User: How does a small binder grip a site that mixes exposed valines and prolines with polar side chains, then trails into a loop carrying both charges? The target is a putative phage tail assembly chaperone from Alteromonadales, possibly one domain of it.

Target sequence: MKKQLTLTVQDTDYTFLVTTAAYNRLVNASPNNPSGAVIQFLESTVIADHKAALQTLMDEQPAAPQSMGEVLVKHFAPRVEVTLKK

Starting minibinder: SFEEQLKELQEKHAELIEKVKEANPKTQRRMADFVRNQGKRLERIAKSDESLAKRYQMLSSLLFIFYLMQRKFDSLLIEEIAEEAAEEKNN

Predicted starting complex, target first:
Amino acid sequence: MKKQLTLTVQDTDYTFLVTTAAYNRLVNASPNNPSGAVIQFLESTVIADHKAALQTLMDEQPAAPQSMGEVLVKHFAPRVEVTLKK
Amino acid sequence: SFEEQLKELQEKHAELIEKVKEANPKTQRRMADFVRNQGKRLERIAKSDESLAKRYQMLSSLLFIFYLMQRKFDSLLIEEIAEEAAEEKNN
């Protein structure tokens, strides 16, 4: 599964190509290195044209990586709750 | 308030732990790091002497990590159900 998502931050657009593989890497790395996992997720999914601007944004705005990651994850993988029948 | 939001997250974390205990051993092992590390983070924020603003930032991060934990557990349950169905078909 691949989905193109565009976020606007401080009047600038950042476009990401989010894949199931990138999402799974974020989830699996988040227990041990949550901040690093989000940064890697954003950098590995942003389109090339926007990568330099994204890196500058994350350097200048420490809260941006988590905020952007949350929006992307909520749109890419809306929750499907699963329960076991007992 | 911060204390109310922290309590809500602690309760949700405890609820997730109980659901993980009901899953098969493979799923429990694959959730172990998530559960343990989030538990440690919740203990650290509860004991933190940081400013209120910093504590809200920490809480926001823990809420996001909990969101990811829920997605991981949901996906593992889907795999568990699919594996059980495949074993029944092949046996």

Expert: It has to cover the nonpolar patches while leaving polar groups a partner or access to water. This 91-residue binder meets the site mainly with its second and third helices. Every structure and binding outcome here comes from prediction, and none from measurement. Each mutant is made from the incumbent, the best design so far, and compared with it.

User: In helix 3, K72 lies against target V27 and hydrogen-bonds to N28. Binder D74 pairs with target R79, touches E81 and bonds to the V82 backbone. What does K72→H + D74→V do?

Expert: It ranks far worse than the start, with no reliable placement on the target. Valine cannot make the aspartate's polar bonds, and histidine has less reach than lysine, so either replacement could be responsible.

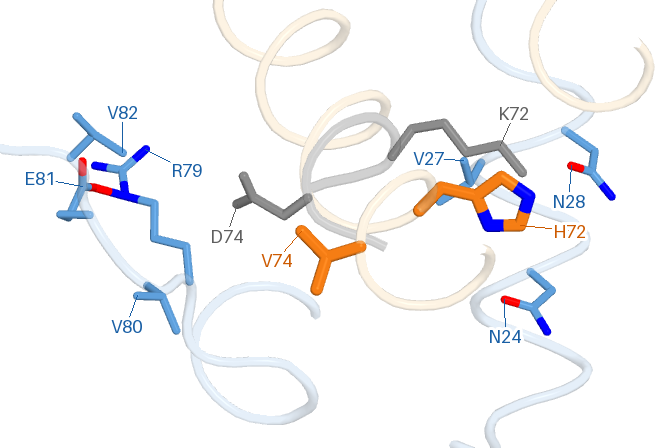
K72→H + D74→V, with old side chains gray, new ones orange, and target residues including V27, N28, R79 and V82 blue. These views use one predicted model apiece and draw its polar contacts as dashes; the text follows the consensus of the predictions, so the two can differ.

User: And Y67→D + L77→Y? These helix 3 residues rest on target V73 and K74, and on V82 and L84, respectively.

Expert: The mutant scores about level with the start, which stays the incumbent. Both new side chains only graze the target, and the binder shifts. Binder R71 gains a hydrogen bond to target Y23 while binder N37 loses two, so gains may offset losses.

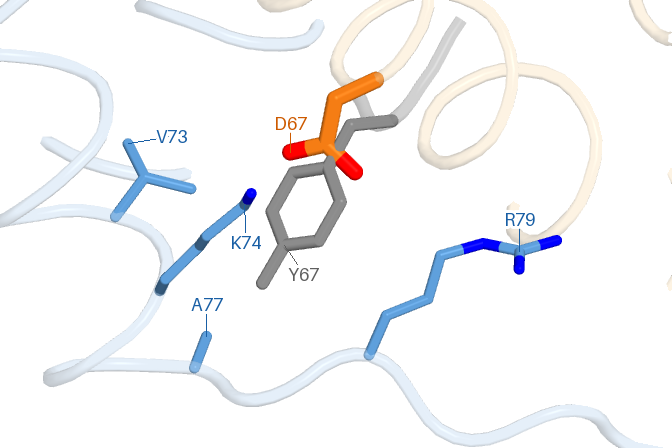
Y67→D beside target V73, K74, A77 and R79.

User: E22 in helix 1 brushes target L84 and K86. In helix 3, L68 touches target V73, and R71 lies against the similarly charged target R79. How about E22→W + L68→R + R71→T?

Expert: It is far inferior by the score, and its binding arrangement is uncertain. Putting a charge against the target's valine is one plausible cost, though the three replacements cannot be separated.

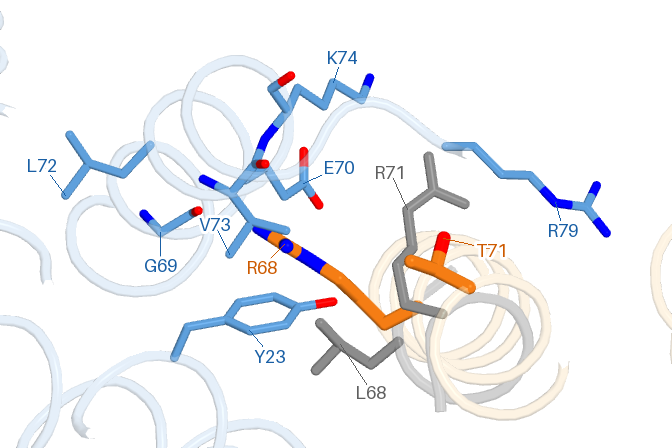
R71→T + L68→R overlaid on the incumbent's pose, near target Y23, V73 and R79.

User: K19 in helix 1 forms a salt bridge with target E81, and A23 in a binder loop skims target L84. What of K19→T + A23→L + R71→E, which also reverses the charge beside target R79?

Expert: This scores far below the incumbent and yields no dependable pose. Glutamate might be expected to suit a neighbouring arginine, but any benefit may be outweighed by the other changes, including removal of the salt bridge.

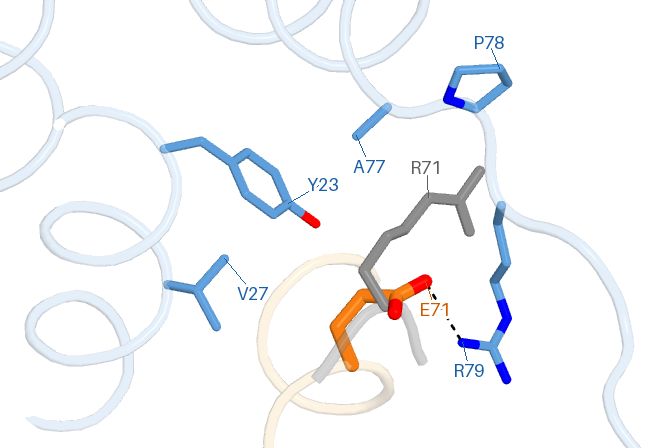
R71→E near target Y23, A77, P78 and R79.

User: F34 in helix 2 covers target V27 and P31, and S60 in helix 3 hydrogen-bonds to target Q66. How does F34→T + S60→Y + K72→T fare, with the lysine bonded to target N28 also replaced?

Expert: It ranks much worse, and the prediction cannot place it with confidence. Two small threonines probably leave target V27 poorly covered, and tyrosine may crowd the serine's position.

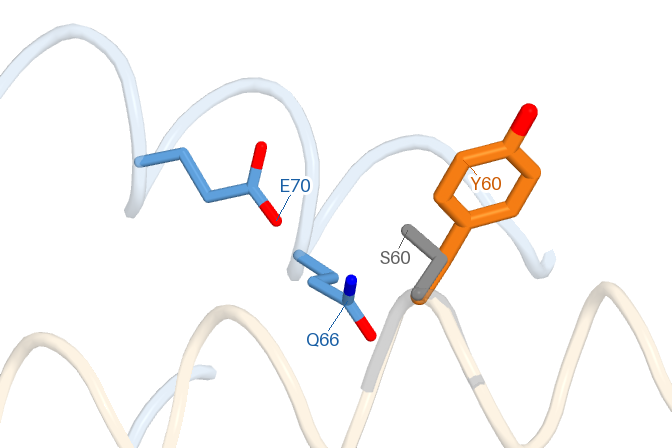
S60→Y overlaid on the incumbent's pose, with target Q66 and E70.

User: F64 in helix 3 spreads over target Q66, G69, E70 and V73, while binder E80 just reaches target L84. What happens with F64→L + E80→Y?

Expert: The mutant falls far below the incumbent in score, without a trustworthy pose. Glycine leaves room on a helix surface for a broad ring, and leucine may fill that space poorly, although the tyrosine could also contribute.

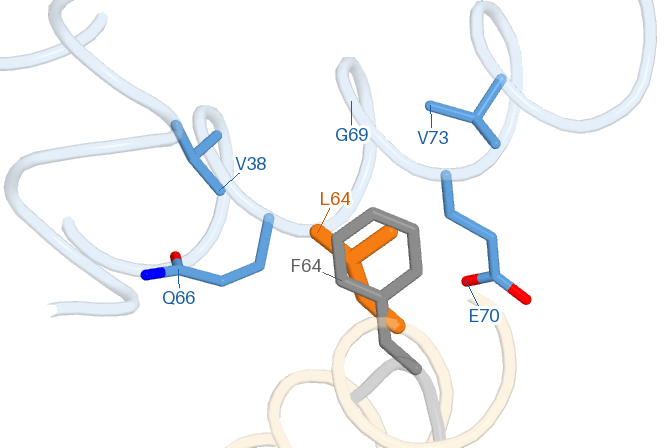
F64→L among target V38, Q66, G69, E70 and V73.

User: Q70 in helix 3 leans on target R79. What about Q70→N alone?

Expert: It ranks worse, and its position on the target becomes uncertain. The amide is retained on a side chain one carbon shorter, which suggests that reach matters here.

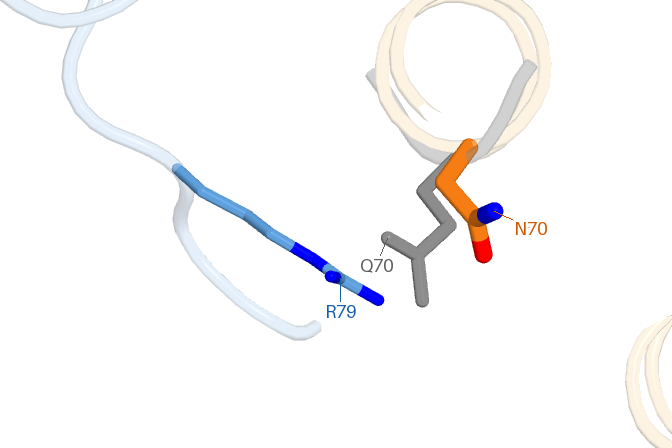
Q70→N beside target R79.

User: S61, also in helix 3, hydrogen-bonds to target Q66. Where does S61→Q stand?

Expert: It scores above the start and becomes the incumbent. Glutamine gives up that bond, settles against target P34 and hydrogen-bonds to S35. Its extra length apparently lets one side chain supply both packing and a polar partner.

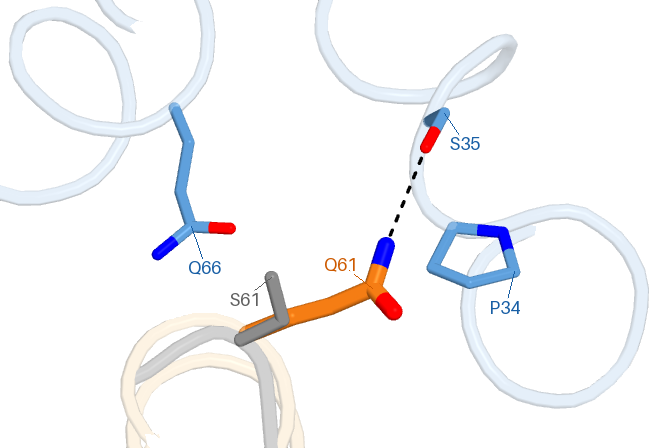
S61→Q with target P34, S35 and Q66.

User: R41 in helix 2 bonds to the backbone of target P31 and lies against P34. What does R41→V do?

Expert: By the score it is far inferior. Valine makes no lasting target contact, and the bonds from binder N37 to target P31 and binder Q61 to target S35 also disappear. A long hydrogen-bond donor here probably helps hold its neighbours in place.

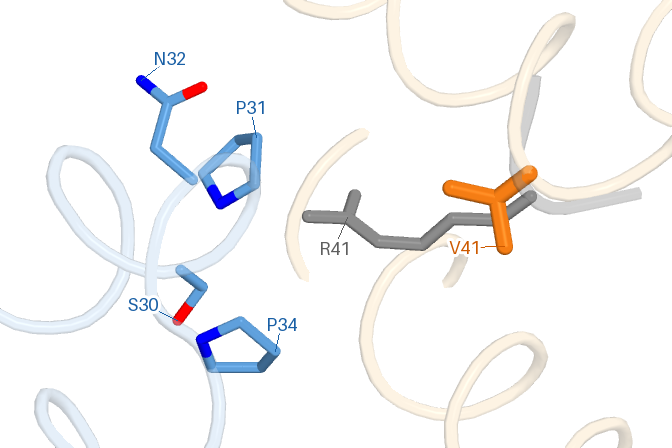
R41→V near target S30, P31, N32 and P34.

User: In helix 2, D33 touches target P31, and F34 covers target V27 and P31. Binder R71 now bonds to the target's A77 backbone while lying on R79. How about D33→N + F34→D + R71→S?

Expert: That mutant ranks far worse, with no convincing placement. Exchanging an aromatic ring for a carboxylate over nonpolar residues is a likely penalty, but serine also lacks the arginine's reach.

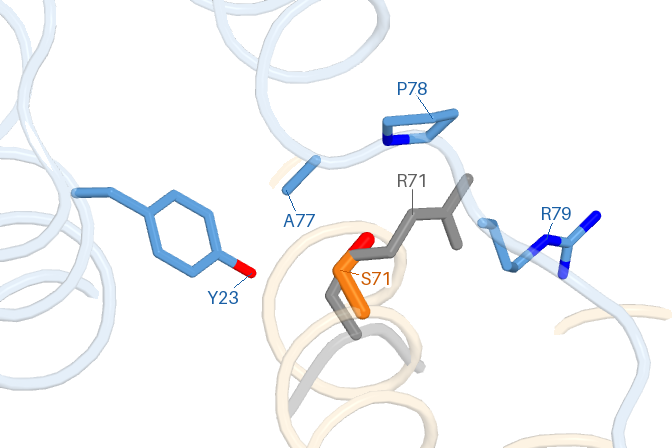
R71→S near target Y23, A77, P78 and R79.

User: And D33→N + K72→I, changing that contact with target P31 and the lysine that meets target V27 and N28?

Expert: It scores far below the incumbent. Isoleucine still touches target V27 but cannot bond to N28, and binder N33 has no stable contact. Binder F34 and N37 lose contacts too, suggesting that the pair loosens this whole patch.

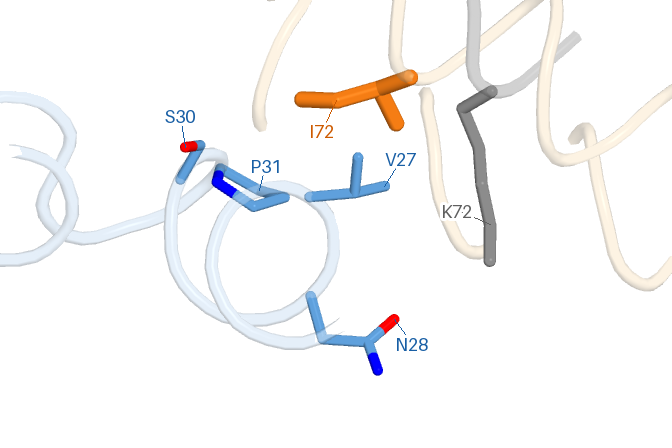
K72→I beside target V27, N28, S30 and P31.

User: Neither K12 in helix 1 nor P25 in helix 2 consistently touches the target. What comes of K12→E + P25→E?

Expert: The mutant is much inferior by the score and has no reliable pose. The contacts do not explain this; added negative charge or altered binder folding might.

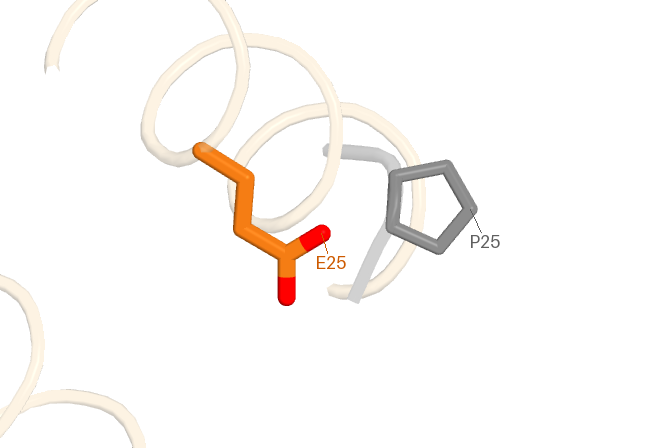
P25→E overlaid on the incumbent's pose, with no target residue close enough to draw.

User: N37 in helix 2 touches target P31 and hydrogen-bonds to its backbone and to N32. Binder R71 meets target A77 and R79. How does N37→L + R71→L rank?

Expert: It ranks better, and both replacements are carried forward. L37 nestles against target P31 and N32, and L71 against target Y23 and R79, though binder L68 loses its packing with target L26. Nonpolar coverage and relief of arginine repulsion may outweigh the lost bonds, but neither leucine is tested alone.

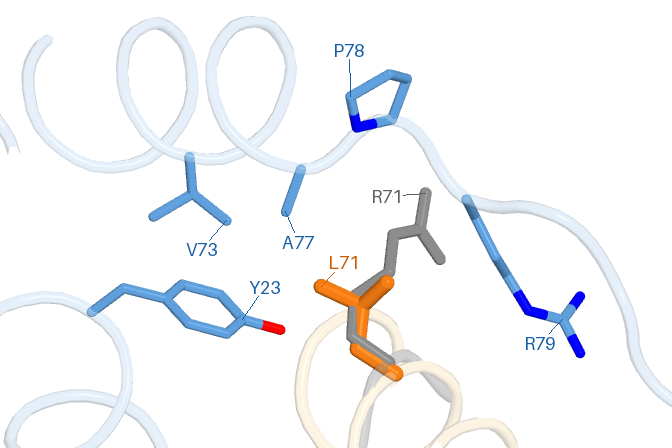
R71→L among target Y23, V73, A77 and R79.

User: Binder D33 now only brushes target P31, as binder E80 does target L84. What about D33→R + E80→Q?

Expert: This is superior by the score and takes over as incumbent. R33 hydrogen-bonds to target N32, while Q80 remains marginal. Arginine may supply the partner that target N32 lost with N37→L, though removing two negative charges could also matter.

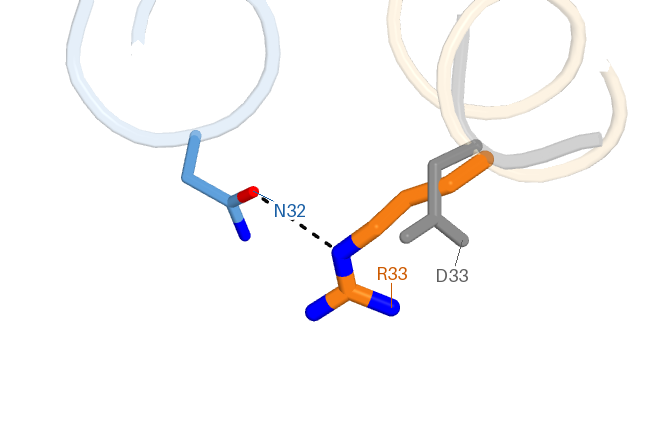
D33→R beside target N32.

User: L68 in helix 3 now lightly contacts target L26, V27, S30 and V73. What does L68→K do?

Expert: It ranks far worse. Lysine presses against target L26, and binder Q61 loses its bond to target S35. Burying a charge in these mostly nonpolar surroundings is probably costly, however light the leucine's contacts are.

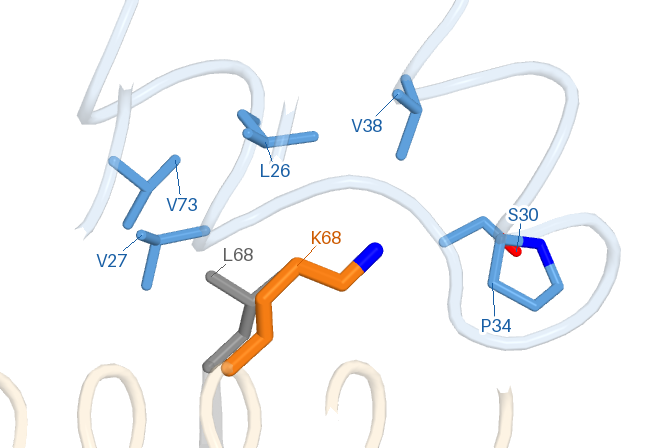
L68→K among target L26, V27, S30 and V73.

User: Binder K19 pairs with target E81, R41 bonds to target P31, and F64 covers target G69, E70 and V73. How does K19→R + R41→Y + F64→M fare?

Expert: It scores far below the incumbent. R19 keeps the salt bridge but approaches the positive target R79, Y41 keeps the backbone bond, and M64 still covers target G69 and E70. Elsewhere, bonds to target Q66, S35 and N28 vanish, so locally reasonable replacements may together disturb the wider fit.

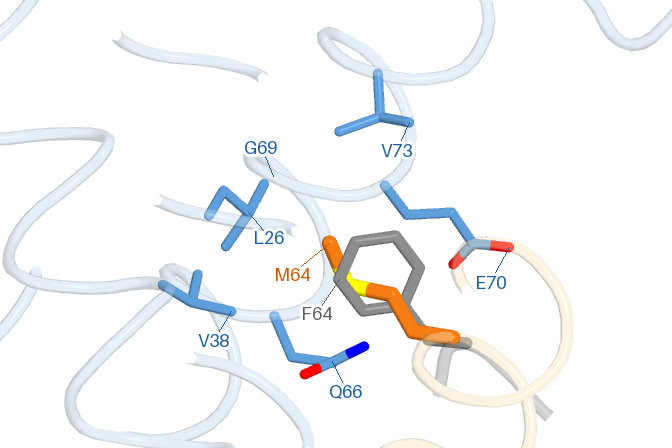
F64→M near target V38, Q66, G69, E70 and V73.

User: E43 in helix 2 and L62 in helix 3 make no persistent target contact, while binder I65 sits on target P34. What of E43→D + L62→A + I65→V?

Expert: The mutant ranks better and becomes the incumbent. V65 stays on target P34, and packing against target V73 passes from binder F64 to L68. Smaller side chains may let the helices settle differently, but the contacts give no clear explanation.

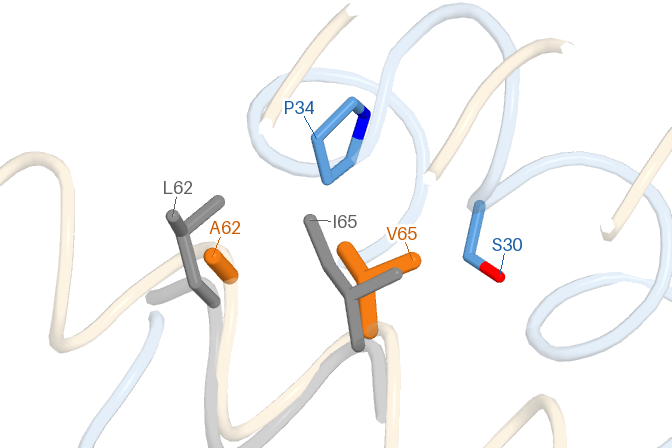
I65→V + L62→A with target S30 and P34.

User: Which design ranks highest overall?

Expert: The one carrying D33→R + N37→L + E43→D + S61→Q + L62→A + I65→V + R71→L + E80→Q. It scores far above the start, and its interface is predicted with confidence.

Its sequence: SFEEQLKELQEKHAELIEKVKEANPKTQRRMARFVRLQGKRLDRIAKSDESLAKRYQMLSQALFVFYLMQLKFDSLLIEQIAEEAAEEKNN

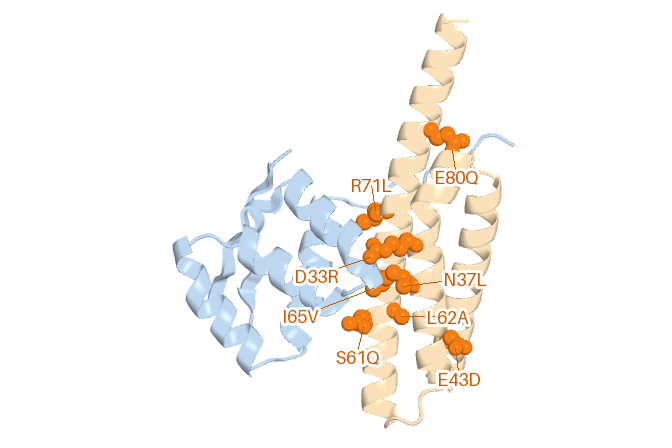
The whole final complex, with the target pale blue, the binder pale orange and side chains that differ from the start as orange spheres.

User: So what does this target want from a binder?

Expert: Around target P31 and P34, the predictions favor nonpolar cover from binder F34, L37 and V65, bordered by long hydrogen-bonding side chains at R33, R41, Q61 and K72. Against the target's helices they favor a broad ring at binder F64, a small polar S60 and uncharged leucines at 68 and 71. Along the target's loop, binder K19 and D74 supply complementary charges, Q70 reaches target R79, and binder L77, I78 and I81 cover target V82 and L84.

Single replacements give the clearest evidence, favoring glutamine over serine at binder position 61 and arguing against valine at 41, lysine at 68 and a shorter amide at 70. The other preferences rest on grouped replacements or modelled contacts. With that caution, the predictions favor keeping the rings at 34 and 64, preserving both salt bridges, and avoiding charges on the nonpolar patches.